Student: The target is an MD-2-related lipid-recognition domain-containing protein from Tenebrionidae.

Target sequence: MFSKDATALVALLLVIFIRPSKACNGYTLKVNRVKNCIENSVIKVENGDASLDKDCNLILKGCLNFPKGFKTAKGKYVLKKAPMPPMDGELDFCDAVSGLDDPQIVNVAKMYNMPSKCPIPPGKACGDPNKKISISKFKNQLGIAAGTIDLKLDVDHDTGKTCIDINLTLSKARARG

Starting binder sequence: MTRAELEENKRLFQQMAAVQKQLAAEIQANSGDPDVDFIKYGIDMFIAFIEQTAERYKARIEA

Computed backbone of the complex, before any changes:
């Protein structure tokens, strides 16, 4: 009787803790929108998505398509996350390579089969669903990033313009909230 | 915006940059671990955005 009761208790506890959870430290990442905001974007996002799994791995999906490539990429960004005031500014994504010569960018580019520097030839770079980015070392700082993040990128290229609109929500997955 | 509001926002973003730089200093650059390198890059870009924003507020104050 006691072992049968312990087995039932363990099974009940497993059911309570077995949820269809994509939570990292109680947090879930939801991509509300990843869109090209112009018809002929030089950098085209295709099926863009991201998630956090229960082991705190970030999984990036989708492709970046560069039908014409480009040699220049002078952009403007607007980043909004309440309650902070909006952040905005300019970045030369090709000239930012002066800080992007270092191996960090090369490693990120390798994850996506991307060129690590300009010029960017015509092509496509896709996320590998089997490649995961562990953020477990930062799982206790996720509360700082919680909320909805809105990012808009407007980039001028030698070959046209890019407009990408990204909206994500990082929230607690628990029933409390 | 009032000048007082511009000054407050400038100080807010300057303080945010200092906090994020402290976090960034605890993360080994060029670690060879692609997960750490990815996060470090993201933090360094975020610091750059914060500092650009603070400089834009400063420029509006001085206009």
């Amino acid at each position: 009787m006691f072992s049968k009761d312990a087995t039932a208790l363990v099974a009940l506890l497993l059911v309570i803790f077995i949820r269809p959870s994509k939570a990292c430290n109680g947090y879930t990442l939801k991509v509300n929108r990843v869109k090209n905001c112009i018809e002929n974007s030089v950098i085209k996002v295709e099926n863009g998505d991201a998630s956090l799994d229960k082991d705190c791995n970030l999984i990036l999906k989708g492709c970046l398509n560069f039908p014409k490539g480009f040699k220049t990429a002078k952009g403007k960004y607007v980043l909004k996350k309440a309650p902070m005031p909006p952040m905005d500014g300019e970045l030369d994504f090709c000239d930012a390579v002066s800080g992007l010569d270092d191996p960090q960018i090369v490693n990120v580019a390798k994850m996506y089969n991307m060129p690590s520097k300009c010029p960017i030839p015509p092509g496509k770079a896709c996320g590998d669903p089997n490649k995961k980015i562990s953020i477990s070392k930062f799982k206790n700082q996720l509360g700082i990033a919680a909320g909805t993040i809105d990012l808009k990128l407007d980039v001028d290229h030698d070959t046209g313009k890019t407009c990408i609109d990204i909206n994500l929500t990082l929230s607690k997955a628990r029933a409390r909230g | 915006m009032t000048r007082a509001e511009l000054e407050e926002n400038k100080r807010l973003f300057q303080q945010m940059a200092a906090v994020q730089k402290q976090l960034a200093a605890e993360i080994q650059a060029n670690s060879g671990d692609p997960d750490v390198d990815f996060i470090k890059y993201g933090i360094d870009m975020f610091i750059a955005f914060i500092e650009q924003t603070a400089e834009r507020y400063k420029a509006r104050i001085e206009a």

Tutor: All structures and binding outcomes here are computed predictions, not measurements.

Student: With the starting binder as the baseline, what does Phe13Asn + Phe49Asn + Tyr57His do?

Tutor: The modelled interface deteriorates sharply. In the baseline, Phe13 on the binder's first helix rests on target Pro85 and Met87. On the second helix, Phe49 meets target Tyr77 and Leu91, while Tyr57 only grazes the target. The variant cannot be placed reliably, plausibly because small, polar asparagines cover hydrophobic surface poorly.

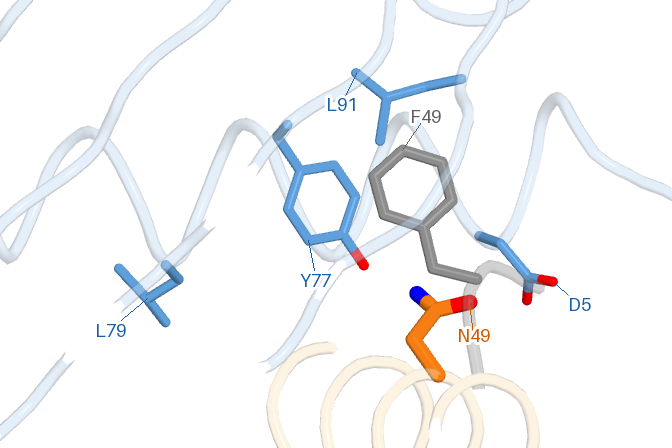
Phe49Asn near target Tyr77, Leu79 and Leu91, with the old side chain gray, the new one orange and target residues blue. These views use one predicted model apiece and draw its polar contacts as dashes; the discussion ignores those that don't recur across predictions.

Student: What about Gln52His alone?

Tutor: The modelled interface deteriorates. Binder Gln52, on the second helix, lies against target Tyr77 and hydrogen-bonds to it and to the backbone of target Glu90. Histidine's rigid ring may not reach both partners, though its contacts are uncertain.

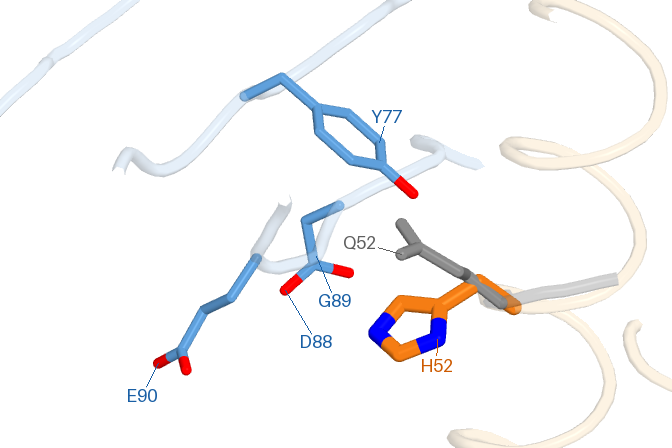
Gln52His beside target Tyr77 and Glu90.

Student: And Asp37Ala + Ile39Trp + Ala48Trp?

Tutor: Here too the modelled interface deteriorates. Binder Asp37 touches target Gln104 and hydrogen-bonds to Asn107, binder Ile39 sits against target Ile135 and Phe138, and binder Ala48 skims target Tyr77. Alanine cannot make that hydrogen bond and the tryptophans may be too bulky, but no dependable pose separates these explanations.

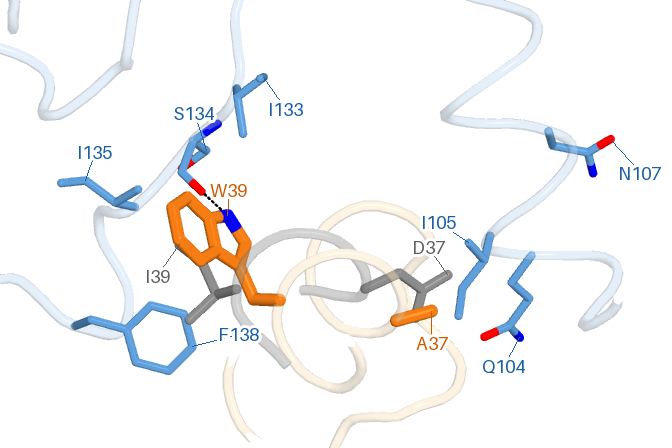
Ile39Trp and Asp37Ala with target Gln104, Asn107, Ile135 and Phe138.

Student: How does Phe46Trp + Phe49Trp fare?

Tutor: It brings a large deterioration in the modelled interface. Binder Phe46 nestles against target Leu79 and Met87, one helical turn from binder Phe49. Both positions stay aromatic, so size or shape is the likelier problem, although the variant's placement is unresolved.

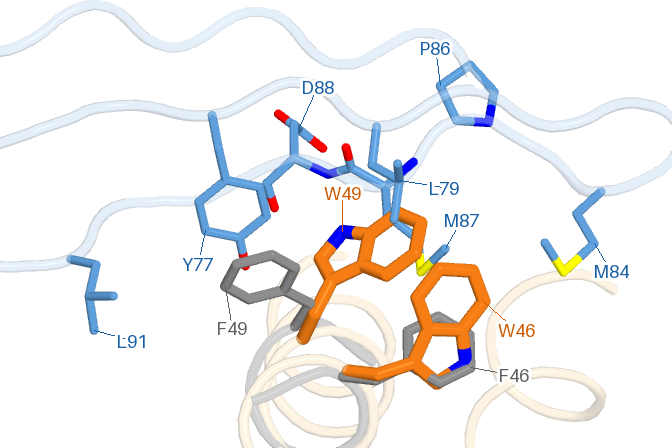
Phe46Trp + Phe49Trp laid onto the baseline pose, near target Tyr77, Leu79, Met87 and Leu91.

Student: What happens with Asp35Glu + Arg56Met?

Tutor: The modelled interface deteriorates greatly, leaving no trustworthy pose. Binder Asp35 contacts target Ile133 and Ser134, hydrogen-bonding to the latter's backbone. At the other end of the second helix, Arg56 lies against target Asp88. Glutamate may overshoot the hydrogen bond, and methionine removes a positive charge beside an acid.

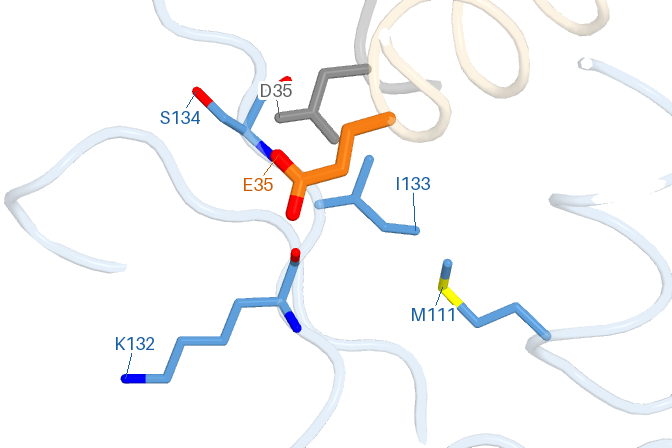
Asp35Glu beside target Lys132, Ile133 and Ser134.

Student: And Asp35Ser + Phe46Arg?

Tutor: Again the modelled interface deteriorates severely. The new contacts are unknown, but serine may be too short to reach the backbone of target Ser134, and arginine would bring a charge to the target's hydrophobic Leu79 and Met87.

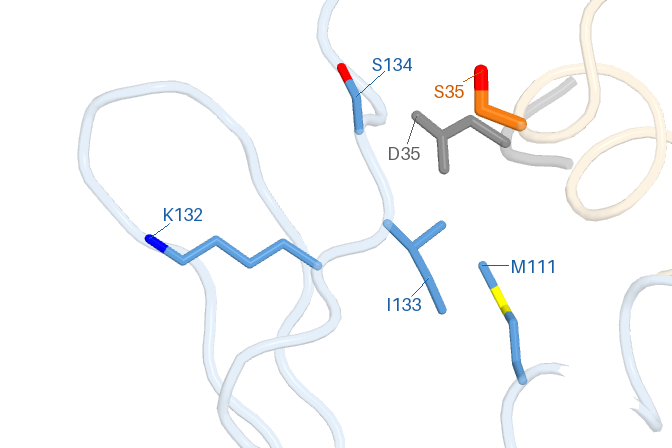
Asp35Ser laid onto the baseline pose, near target Ile133 and Ser134.

Student: What does Lys40Tyr + Gln52Tyr give?

Tutor: A steep deterioration of the modelled interface, with no settled placement. Binder Lys40 has no consistent partner on the target, so suspicion falls on losing the hydrogen bonds of binder Gln52, though either substitution could contribute.

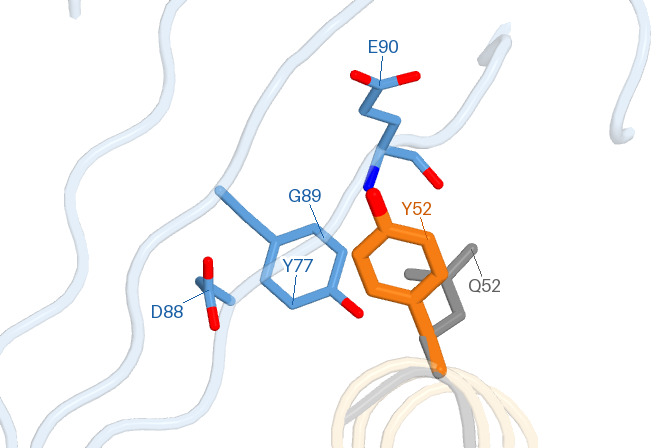
Gln52Tyr laid onto the baseline pose, near target Tyr77 and Glu90.

Student: How about Asp37Asn + Lys40Thr + Thr53Tyr?

Tutor: The modelled interface deteriorates heavily. Binder Thr53 touches target Met87 and hydrogen-bonds to the backbone of target Asp88. Tyrosine may not fit so close to a backbone, but with simultaneous substitutions and an uncertain pose, that is only an inference.

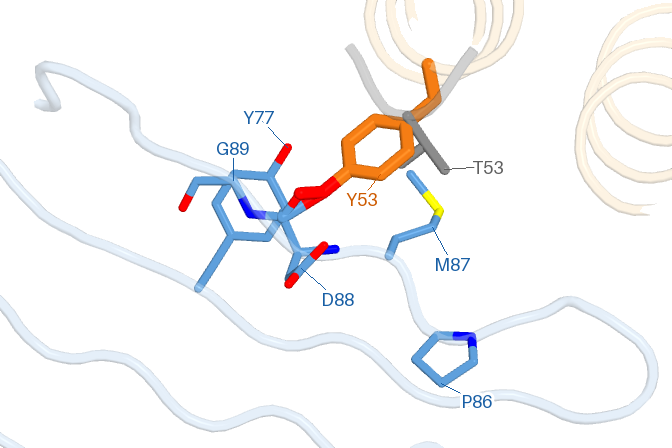
Thr53Tyr beside target Met87, Asp88 and Gly89.

Student: What about Phe13Leu + Phe46Tyr?

Tutor: The modelled interface improves, and this design becomes the baseline. Binder Leu13 keeps target Pro85 and Met87 and adds Met84, while binder Tyr46 retains target Leu79 and Met87. Elsewhere, binder Val36 gains target Phe138. Branched leucine may fit better among the methionines, and tyrosine largely preserves the old ring's shape, but neither can be credited alone.

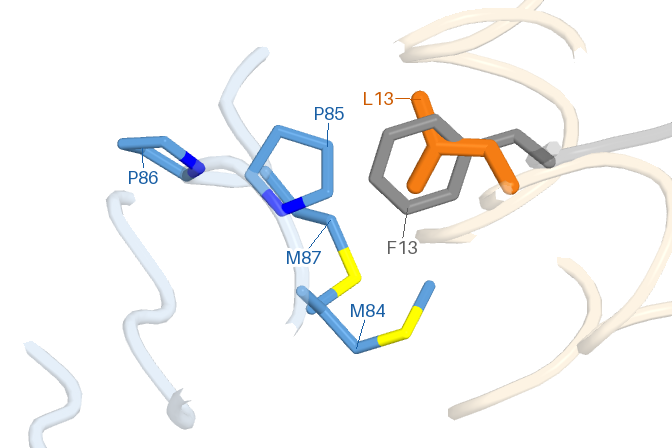
Phe13Leu with target Met84, Pro85 and Met87.

Student: What does Glu26Ile do on that baseline?

Tutor: The modelled interface holds about level, so the baseline stays. Glu26, on the binder's first helix, has no lasting target contact, whereas isoleucine reaches target Phe138. Binder Val19 picks up target Ile144, and target Pro85 gains binder Tyr57 but loses binder Leu12. Extra contacts need not mean a better design.

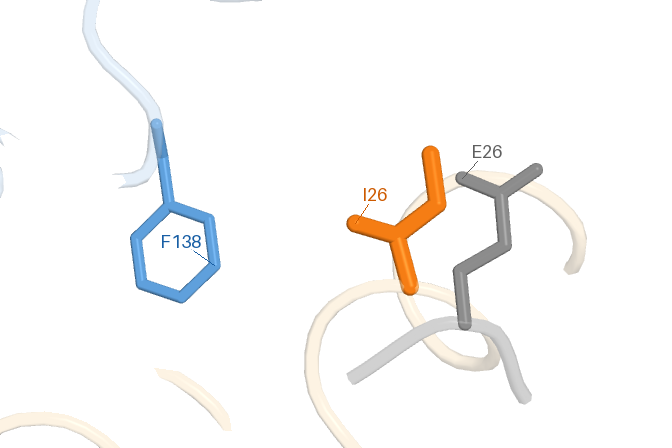
Glu26Ile beside target Phe138.

Student: And Ser31His + Arg56Tyr?

Tutor: The modelled interface deteriorates sharply. In this baseline, Ser31 in the binder's loop hydrogen-bonds to target Gln104, and binder Arg56 forms a salt bridge with target Asp88. No reliable pose emerges, but tyrosine cannot supply that charge, and histidine may disturb the loop's bond.

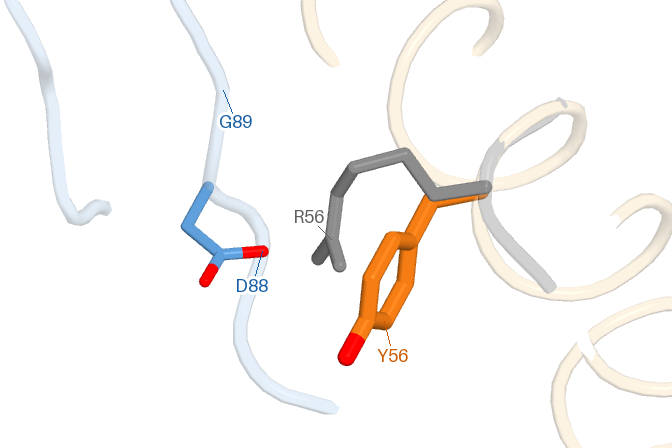
Arg56Tyr laid onto the baseline pose, near target Asp88 and Gly89.

Student: What comes of Asp35His + Asp37Thr + Arg56Glu?

Tutor: A large deterioration in the modelled interface, with the binder's position left unclear. Binder Glu56 would probably repel target Asp88. The other substitutions put at risk the hydrogen bond to target Ser134 and the contact between binder Asp37 and target Gln104.

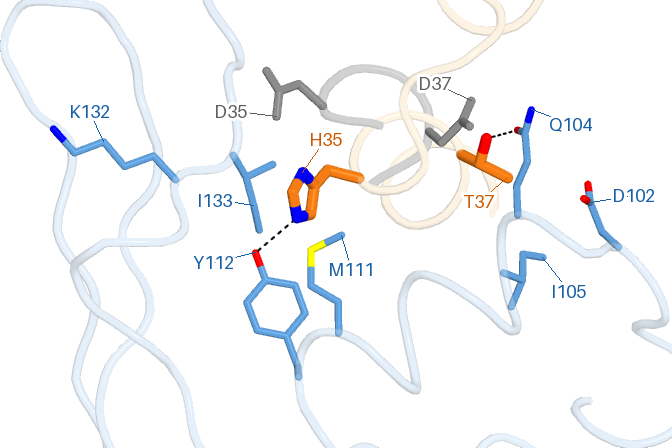
Asp35His and Asp37Thr near target Gln104, Ile105 and Ile133.

Student: What about Asp35Val by itself?

Tutor: The modelled interface deteriorates. Valine still touches target Ile133 but loses Ser134 and its backbone hydrogen bond. Binder Phe38, Ile39 and Gln52 also let go of target Ile133, Ile135 and Tyr77, respectively. Gains elsewhere, such as binder Val36 on target Lys137, do not compensate, suggesting that aspartate's bond helps seat the second helix.

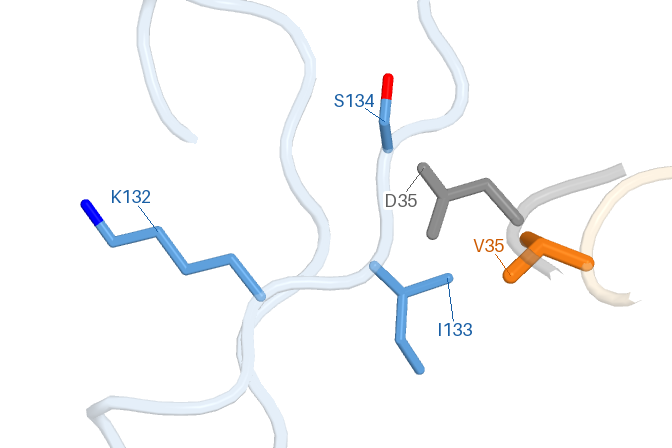
Asp35Val with target Lys132, Ile133 and Ser134.

Student: How does Phe49Asp fare?

Tutor: With this substitution the modelled interface deteriorates. Aspartate touches and hydrogen-bonds to target Tyr77 but gives up target Leu91. The binder shifts, its Gln52 loses target Tyr77, and its Tyr57 replaces its Leu12 on target Pro85. A new hydrogen bond seems a poor trade for hydrophobic cover here.

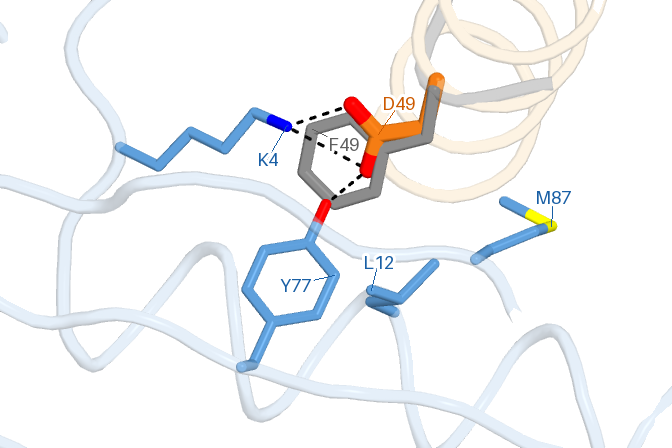
Phe49Asp near target Tyr77 and Met87, with the old binder laid onto the new pose.

Student: And Val19Asp + Glu26Ile + Ile27Gly?

Tutor: The modelled interface improves greatly, making this the baseline. Binder Ile26 lies against target Lys137, Phe138 and Gln141, where glutamate had no steady partner. Binder Gly27 only brushes target Phe138, on which the old isoleucine rested, and binder Asp19, replacing a valine with no regular contact, just skims target Ile144. Binder Gln20 now hydrogen-bonds to that residue's backbone, and binder Gln22 leans on it. Binder Leu12 moves from target Pro85 to Pro83, binder Asp33 loses its salt bridge to target Lys137, and binder Tyr46 leaves target Met87.

Since Glu26Ile alone makes little difference, its companions appear to matter. Removing the side chain at binder position 27 may let the first helix settle closer, but no design isolates that effect.

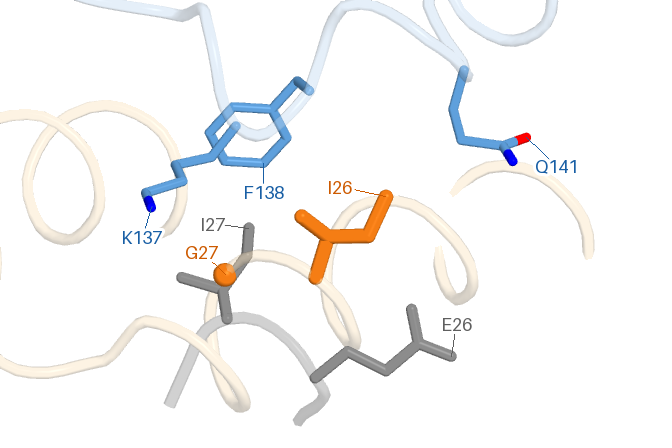
Glu26Ile and Ile27Gly with target Lys137, Phe138 and Gln141.

Student: What does Phe49Ile do?

Tutor: The modelled interface improves, and the substitution is kept. In the current baseline, binder Phe49 touches only target Tyr77, while isoleucine also reaches target Leu79 and Met87. The site seems to suit a compact hydrophobic side chain, with no need for a ring.

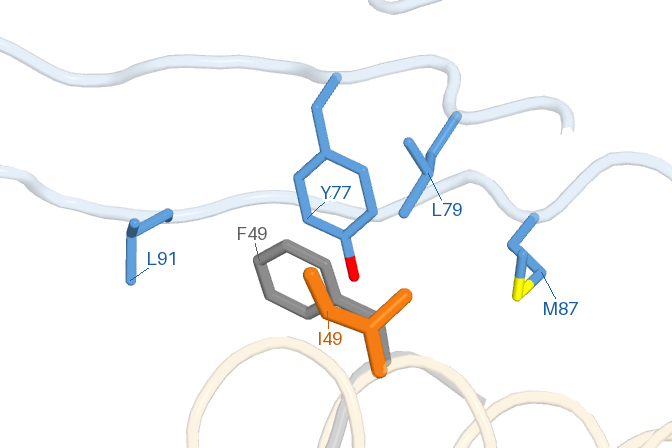
Phe49Ile among target Tyr77, Leu79, Met87 and Leu91.

Student: Which design is best overall?

Tutor: The one carrying Phe13Leu + Val19Asp + Glu26Ile + Ile27Gly + Phe46Tyr + Phe49Ile. Its modelled interface is greatly improved over the start and is predicted with confidence.

Its sequence is: MTRAELEENKRLLQQMAADQKQLAAIGQANSGDPDVDFIKYGIDMYIAIIEQTAERYKARIEA

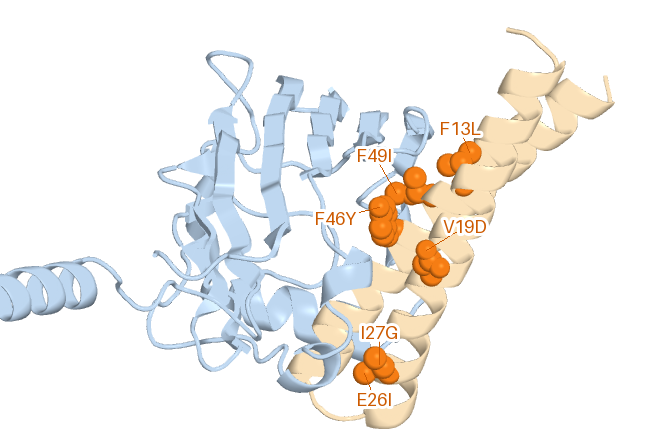
The whole final complex, with the target pale blue, the binder pale orange and side chains that differ from the start as orange spheres.

Student: So what does this target want from a binder?

Tutor: The predictions favor hydrophobic cover on two patches. Binder Leu13, Tyr46 and Ile49 together cover target Tyr77, Leu79, Met84, Pro85 and Met87. Binder Ile26, Val36 and Ile39 gather around target Phe138, with Ile26 favored when binder Asp19 and Gly27 accompany it.

They also favor polar anchors at both ends of the second helix: binder Asp35 for the backbone of target Ser134 and, judging only from combined substitutions, binder Arg56 for target Asp88.

In the binder, they argue against valine at 35, aspartate at 49 and histidine at 52. Less directly, they discourage asparagine at 13 and 49, arginine at 46, tyrosine at 52 or 53, and tryptophan at 39, 46 or 49. Close fit appears to count for more than bulk.